Scientist: The target is a TetR family transcriptional regulator from Pseudomonadota, and the site poses a mixed chemical problem. Nonpolar patches on its helices lie among charged side chains, beside a polar loop. A binder has to cover the greasy parts without leaving polar groups buried and unpaired.

The target sequence is: MSKKGDQRREAIVAAAARLFWERGFSATSIADIAGGADVPQGNMFYYFRTKAELAQAVADVFVEGTQSLVTEAEAASPDPRERIRFLLRRLGQSNRSRVDNGCPISAAVRDFRRTVPEASARAGQSFELLVSFIARELQKTGPRPSIAMARARAVVIEWQGGIALAHAFNDMTVLAESLRRAERSLQIGS

The starting minibinder, 64 residues long, is: DDDDYDEFKKLLKKFFKAVDKDGDDETKEAKKLRKKMFKLAKENGFPSRKAYKMLFMLGIKPED

The predicted pose of the binder on its target:
Amino acid sequence: MSKKGDQRREAIVAAAARLFWERGFSATSIADIAGGADVPQGNMFYYFRTKAELAQAVADVFVEGTQSLVTEAEAASPDPRERIRFLLRRLGQSNRSRVDNGCPISAAVRDFRRTVPEASARAGQSFELLVSFIARELQKTGPRPSIAMARARAVVIEWQGGIALAHAFNDMTVLAESLRRAERSLQIGS
Amino acid sequence: DDDDYDEFKKLLKKFFKAVDKDGDDETKEAKKLRKKMFKLAKENGFPSRKAYKMLFMLGIKPED
């Protein structure tokens, strides 16, 4: 596929990711996505034939974006504690869109589960990447692997719960408070 | 390609600093930085960059 064709494909995927998140997977048609990507509807079949193919591409966006964030956290400092803090500050930043719509990753996991279970599983790998990264870095600070894993999972639970309740309560401060609790629970000191 | 990603990372860092300072990602400054990040990604091959994927996983969407 040419460079121009790759750019058009990614524009379609970006439109799909946004519309699936904002409107829901079931409520979004291929025609809606074509309009959102500013692509003639007749050209969509050159890139994607089904909504299931788009779901898979969207799941890849979340995994690849998460891997890029992890890579940036690894580069941010030689200190494992600072790497974790870098990550948490990105995940917990004030974000009106997540308050309005909830987490885009968990929405994809939920919405794809019934009709495109492989895309649902793929999107969920974003959470696995985050847990694995936090556990690996935390283990360097002392805890045994099983303890590091349990604490890393607890952090991701607090993050997801914080988004869910910020969304339910329409209250941006809920997530920030949840992430402060999560950081303390890691026992990485000050 | 790598230079464009480095510029995106600089903008993203500024964006997070502004949002952290204000506790609000809908200020004039935050919106301006968000527009710059998406414009940079679009002008420099947005679909071929990791930038938009990171923005979407973080729940950062283009300004209307």
């Amino acid at each position: 596929m040419s460079k121009k064709g790759d750019q058009r494909r990614e524009a379609i995927v970006a439109a799909a990711a946004r519309l699936f998140w904002e409107r829901g997977f079931s409520a979004t048609s291929i025609a809606d996505i074509a309009g959102g990507a500013d692509v003639p509807q007749g050209n969509m079949f050159y890139y994607f034939r089904t909504k299931a193919e788009l779901a898979q591409a969207v799941a890849d966006v979340f995994v690849e974006g998460t891997q890029s964030l992890v890579t940036e956290a690894e580069a941010a400092s030689p200190d494992p504690r600072e790497r974790i803090r870098f990550l948490l500050r990105r995940l917990g930043q004030s974000n009106r869109s997540r308050v309005d719509n909830g987490c885009p990753i968990s929405a994809a996991v939920r919405d794809f589960r019934r009709t495109v279970p492989e895309a649902s599983a793929r999107a969920g790998q974003s959470f696995e990447l985050l847990v694995s990264f936090i556990a690996r870095e935390l283990q360097k600070t002392g805890p045994r692997p099983s303890i590091a894993m349990a604490r890393a999972r607890a952090v991701v639970i607090e993050w997801q719960g914080g988004i869910a309740l910020a969304h339910a309560f329409n209250d941006m401060t809920v997530l920030a408070e949840s992430l402060r609790r999560a950081e303390r629970s890691l026992q990485i000191g000050s | 390609d790598d230079d464009d990603y480095d510029e995106f990372k600089k903008l993203l860092k500024k964006f997070f600093k502004a949002v952290d300072k204000d506790g609000d990602d809908e200020t004039k400054e935050a919106k301006k930085l968000r527009k710059k990040m998406f414009k940079l990604a679009k002008e420099n091959g947005f679909p071929s960059r990791k930038a938009y994927k990171m923005l979407f996983m973080l729940g950062i969407k283009p300004e209307d």

Colleague: Every structure and binding outcome here is computed, with no experimental measurement behind it. In the starting model, the binder's third helix lies across the target's helices, while its first helix and the following loop meet the target's loop around Gln93 to Asn95. Each trial alters the current lead, meaning the best design so far.

Scientist: Do Y52L, K53Y and L58Y together leave binding unchanged?

Colleague: No, predicted binding falls sharply. Originally, binder Tyr52 rests on target Ala14 and Val61, binder Lys53 forms a salt bridge with target Glu64, and binder Leu58 lies against target Arg90. The variant has no reliable placement. Tyrosine cannot replace lysine's charge, but the blame could lie with any of the three.

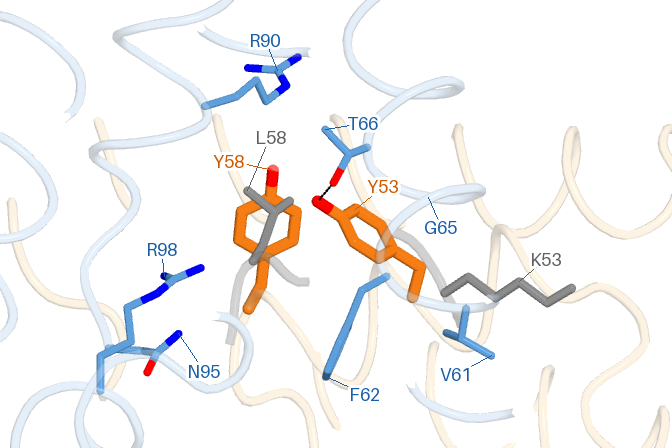
K53Y and L58Y near target Val61, Phe62, Arg90 and Asn95, with old side chains gray, new ones orange and target residues blue. Only one of the repeated predictions is pictured each time, with dashes for its possible hydrogen bonds; the text goes by what most predictions agree on, which may be fewer bonds.

Scientist: Tell me whether D20T, Y52F and M57R strengthen or weaken the binder's hold on the target.

Colleague: They are predicted to weaken it greatly, and the binding geometry becomes uncertain. Binder Met57 had covered target Phe62, Gly65, Thr66 and Ile105. Burying arginine's charge on that largely nonpolar patch is a plausible cost, although the other substitutions may contribute.

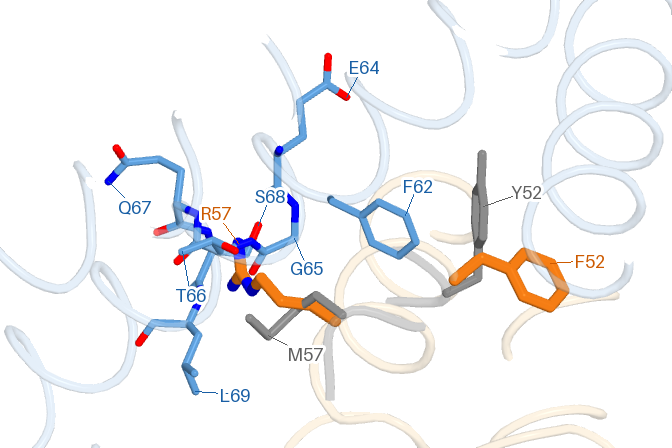
M57R and Y52F, with the variant laid onto the earlier design's pose, near target Phe62, Gly65, Thr66 and Leu69.

Scientist: Does G45N undermine what the current lead does well?

Colleague: No, it is predicted to keep pace. Binder Gly45, in a loop, only grazes target Gln7, whereas asparagine lies against it and forms a hydrogen bond. That bond may merely replace bonds to water. Glycine stays.

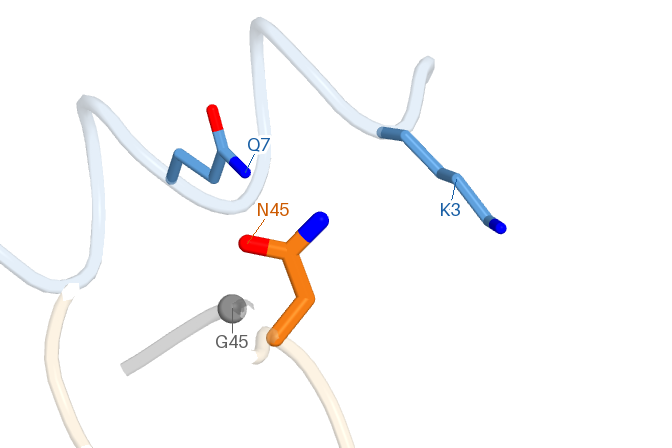
G45N beside target Lys3 and Gln7.

Scientist: Is binding the same with V19F?

Colleague: No, computed binding drops steeply. Like valine, the phenylalanine on the binder's first helix touches target Gln93 and Ser94. However, backbone hydrogen bonds from binder Gly23 to target Ser94 and from binder Leu58 to target Asn95 disappear. The larger ring probably pushes its neighbors off the target's loop.

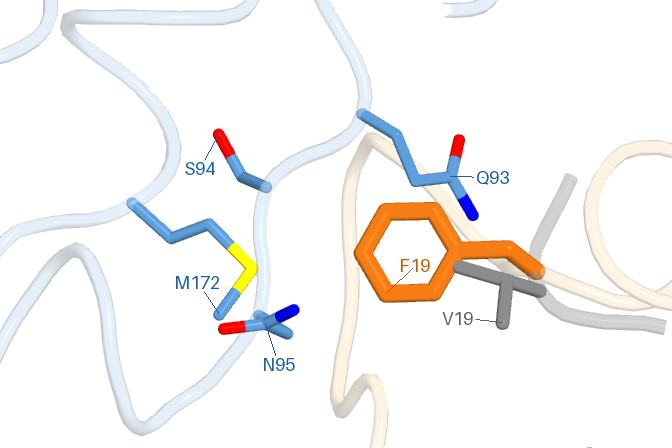
V19F beside target Gln93, Ser94, Asn95 and Met172.

Scientist: Is V19Y better or worse than the current lead?

Colleague: Far worse in the prediction. Valine's fit against target Gln93 and Ser94 gives way to a complex too uncertain to interpret. Together with phenylalanine, this suggests too little room for an aromatic ring. The starting design remains the current lead.

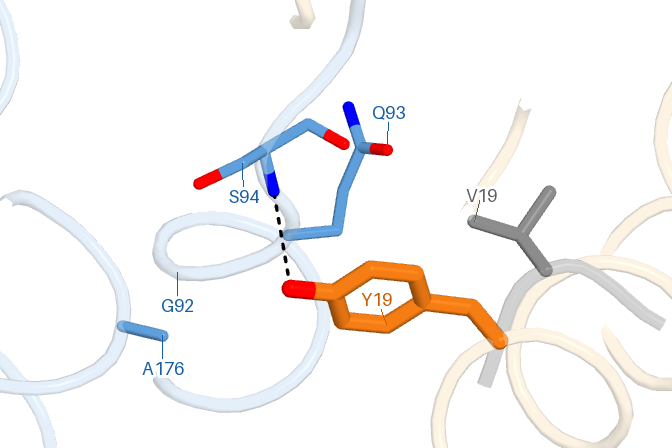
V19Y beside target Gly92, Gln93, Ser94 and Ala176.

Scientist: Do P47Y, K50P and M54L undercut the current lead?

Colleague: No, they build on it with a large predicted gain, and all three are carried forward. Binder Pro47 had no stable contact, but tyrosine reaches from that loop onto target Glu10, Ala11 and Ala14. In the third helix, binder Pro50 makes a backbone hydrogen bond to target Ser68, which lysine had leaned on. Binder Leu54 keeps methionine's contacts with target Ser68 and Leu69.

The ring adds covered surface, and proline may steady the start of the helix, but neither effect is isolated. The gain comes even though binder Tyr5 and Lys9 lose their polar bonds to target Glu72.

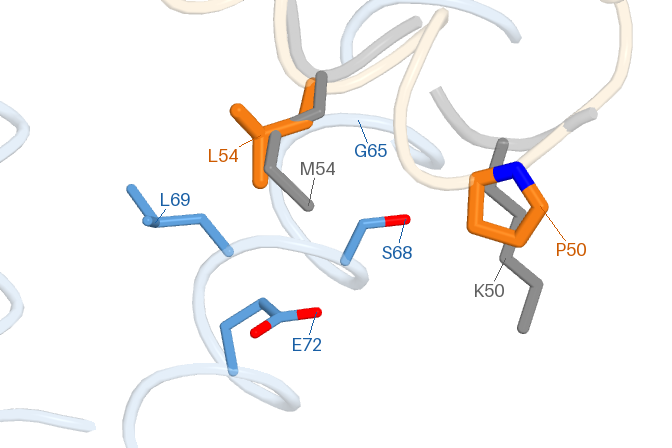
M54L and K50P beside target Gly65, Ser68, Leu69 and Glu72.

Scientist: Do F16Y, K42E and L58P leave binding where it is?

Colleague: No, it is expected to weaken greatly, and no dependable complex emerges. Binder Phe16 had rested on target Arg90, binder Lys42 had no regular partner, and the backbone of binder Leu58 bonded to target Asn95. Proline lacks an amide hydrogen and could distort the helix carrying that bond, though this trial cannot single it out.

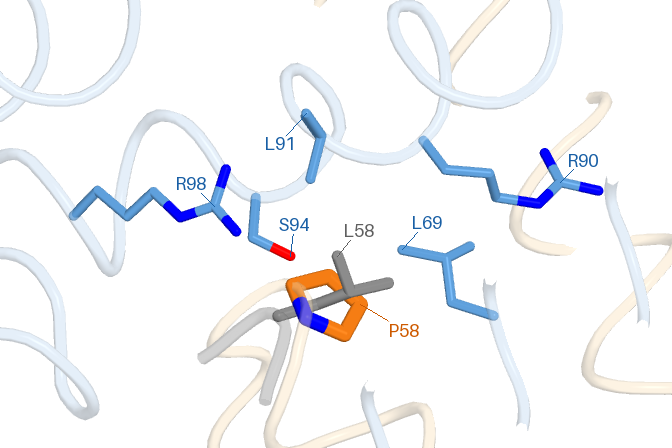
L58P among target Leu69, Arg90, Leu91, Ser94 and Arg98.

Scientist: Does D20E come out better or worse?

Colleague: Neither, as modelled binding is about equal. Binder Asp20, in the first helix, touches target Arg89 and hydrogen-bonds to target Gln93. The longer glutamate instead forms a salt bridge with that arginine. It looks like an even trade, and aspartate stays.

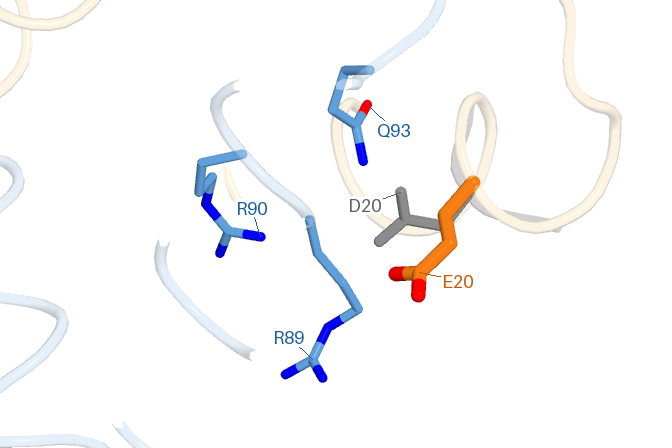
D20E beside target Arg89, Arg90 and Gln93.

Scientist: Does Y47V undermine the current lead?

Colleague: Yes, predicted binding is weaker. Valine still reaches target Glu10 and Ala14 but misses Ala11, and contacts gained elsewhere do not compensate. Small alanines leave a shallow surface that a broad ring probably covers better than a short, branched side chain.

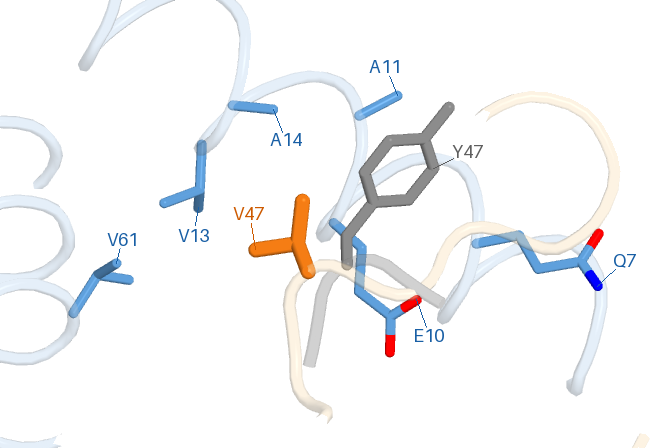
Y47V beside target Glu10, Ala11 and Ala14.

Scientist: Is binding unchanged by D24N, P50K and L54P?

Colleague: No, the prediction is far poorer. Binder Asn24 picks up target Met172, but restoring lysine at binder position 50 goes with losing the hydrogen bond to target Ser68. Binder Pro54 only skims target Ser68 and Leu69, where leucine had sat closely. A proline in mid-helix is a likely culprit, though unproven here.

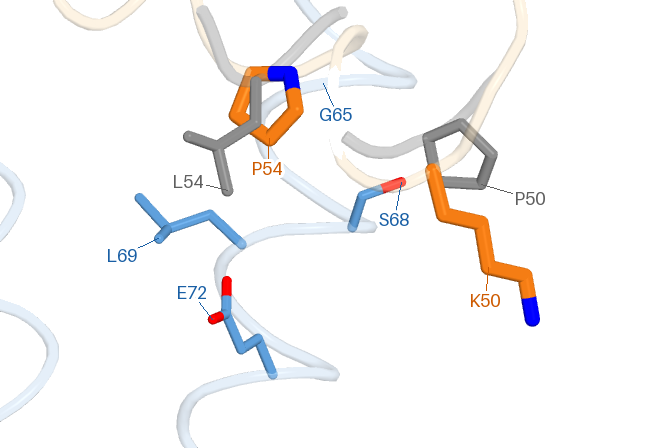
L54P and P50K beside target Gly65, Ser68, Leu69 and Glu72.

Scientist: Tell me whether V19A, Y47H and F56N help or hurt.

Colleague: They hurt predicted binding badly, leaving the binder without a trustworthy position. Binder Phe56 had covered target Ala14, Ala17 and Val61, a nonpolar patch that offers an asparagine amide little to bond with. The other substitutions also shrink side chains that touch the target, so the damage may be shared.

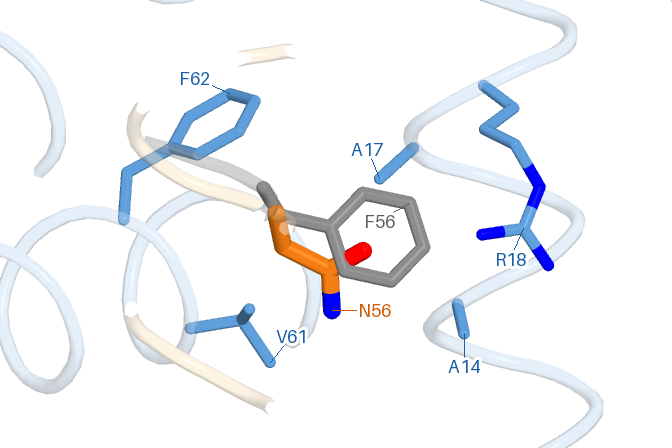
F56N beside target Ala14, Ala17, Val61 and Phe62.

Scientist: Does K42R take anything away from the current lead?

Colleague: No, it holds level in the prediction. Neither lysine nor arginine at this spot on the binder's second helix keeps a consistent target contact in this comparison, and the charge is preserved. Lysine is retained.

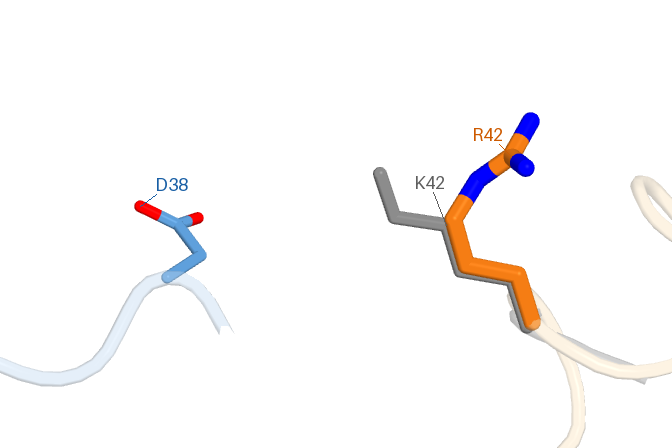
K42R near target Asp38.

Scientist: Does F56I leave binding unchanged?

Colleague: No, computed binding goes up, and this becomes the current lead. Isoleucine keeps the contacts with target Ala14 and Val61 and exchanges target Ala17 for Phe62. Binder Lys53 also settles against target Glu64, while binder Tyr47 loses target Ala14. The smaller, still nonpolar side chain may let the third helix seat more comfortably.

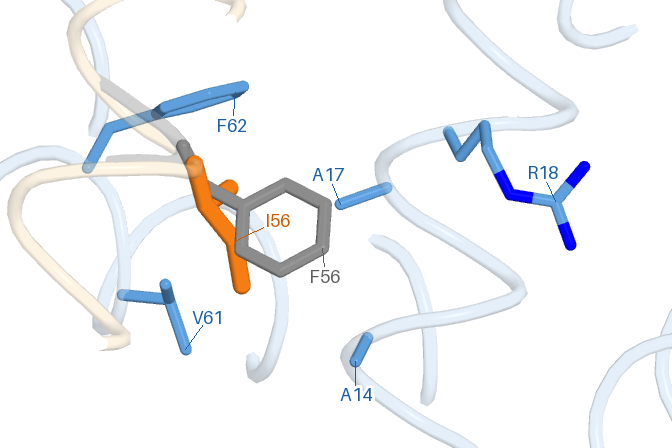
F56I beside target Ala14, Ala17, Val61 and Phe62.

Scientist: Is the binder better or worse with I60P?

Colleague: Much worse, as modelled. Binder Ile60, just past the third helix, hardly meets target Asn95, and proline makes similarly faint contact. Yet binder Ile56 loses target Ala14 and Phe62, and binder Lys61 loses target Arg18. Despite new backbone hydrogen bonds nearby, proline's rigidity seems to pull useful packing out of place.

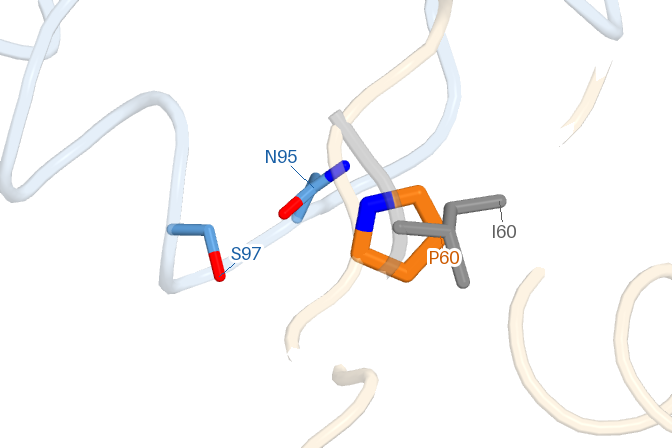
I60P beside target Asn95 and Ser97.

Scientist: Does D64E undercut the current lead?

Colleague: No, expected binding is much the same. Either acid at the binder's C-terminus sits near the negative charge of target Glu22, so lengthening the side chain presumably leaves any repulsion in place. Aspartate stays.

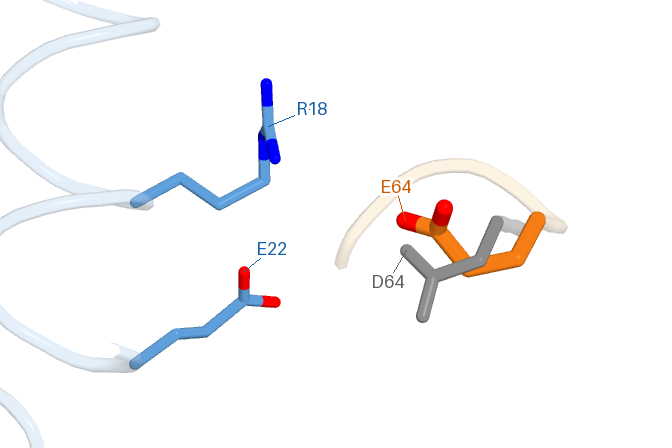
D64E near target Arg18 and Glu22.

Scientist: Do D24N, Y47E and M57L leave binding as it is?

Colleague: No, predicted binding goes down. Binder Leu57 keeps methionine's partners, target Gly65, Thr66, Leu69 and Ile105, and binder Asn24 gains target Met172. Binder Glu47 still covers target Glu10 and Ala11 and adds Ala14, but puts one acid against another. Binder Asp20 also loses its hold on target Arg89 and Gln93. Repulsion or those losses could explain the decline.

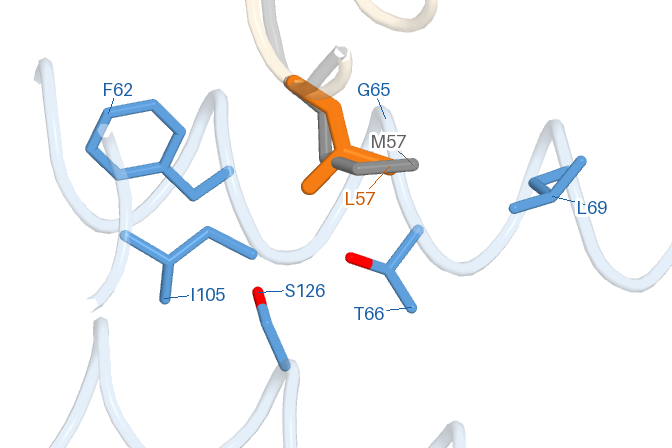
M57L among target Phe62, Gly65, Thr66, Leu69 and Ile105.

Scientist: Tell me whether G45Q is better or worse.

Colleague: Neither, because the predictions are about even. Glutamine makes fuller contact with target Gln7 than glycine does, but the backbone of binder Asn44 loses its hydrogen bond to that residue. The effects may cancel, and glycine is kept.

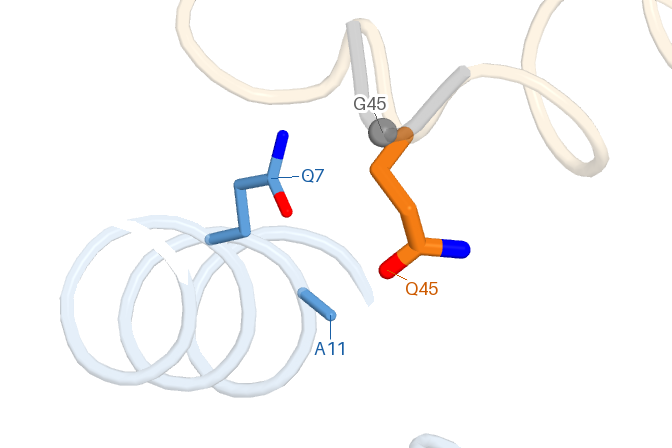
G45Q beside target Gln7 and Ala11.

Scientist: Do F16Y, D20Y and P50L undermine the current lead?

Colleague: Yes, predicted binding suffers greatly, and the variant finds no convincing placement. Binder Phe16 and Asp20 had both engaged target Arg90 and Gln93, and binder Pro50 had bonded to target Ser68. Tyrosine cannot reproduce aspartate's salt bridge to the arginine, but the separate costs are unknown.

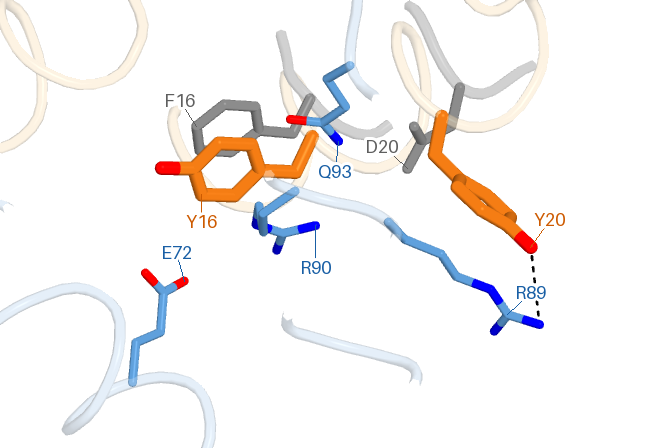
D20Y and F16Y near target Glu72, Arg89, Arg90 and Gln93.

Scientist: Which design is best overall?

Colleague: The one carrying P47Y, K50P, M54L and F56I. It is predicted to bind far better than the starting design, with a confidently modelled interface.

Its sequence is: DDDDYDEFKKLLKKFFKAVDKDGDDETKEAKKLRKKMFKLAKENGFYSRPAYKLLIMLGIKPED

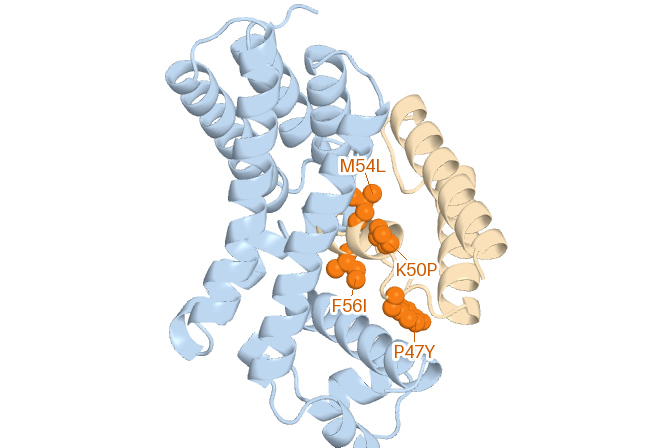
The whole final complex, with the target pale blue, the binder pale orange and side chains that differ from the start as orange spheres.

Scientist: So what does this target want from a binder?

Colleague: The predictions favor a nonpolar face on the third helix, with binder Ile56 on target Ala14, Val61 and Phe62, and binder Leu54 and Met57 around target Leu69. They also favor a broad ring, binder Tyr47, over target Glu10 and Ala11, and compact binder Val19 against the target's loop. Single substitutions support the choices at binder positions 19, 47 and 56, while Pro50, Leu54 and Met57 are judged only in combinations.

Around that core, the favored design pairs binder Asp20, Lys53 and Lys61 with target Arg90, Glu64 and Glu22, respectively, and offers backbone hydrogen bonds to target Ser68, Ser94 and Asn95. Added amides and swaps that preserve charge at the edges bring no clear gain. The predictions argue against aromatic rings at binder position 19 and proline at 60. More tentatively, they disfavor proline at 54 or 58, an acid at 47, and polar or charged side chains at 56 and 57.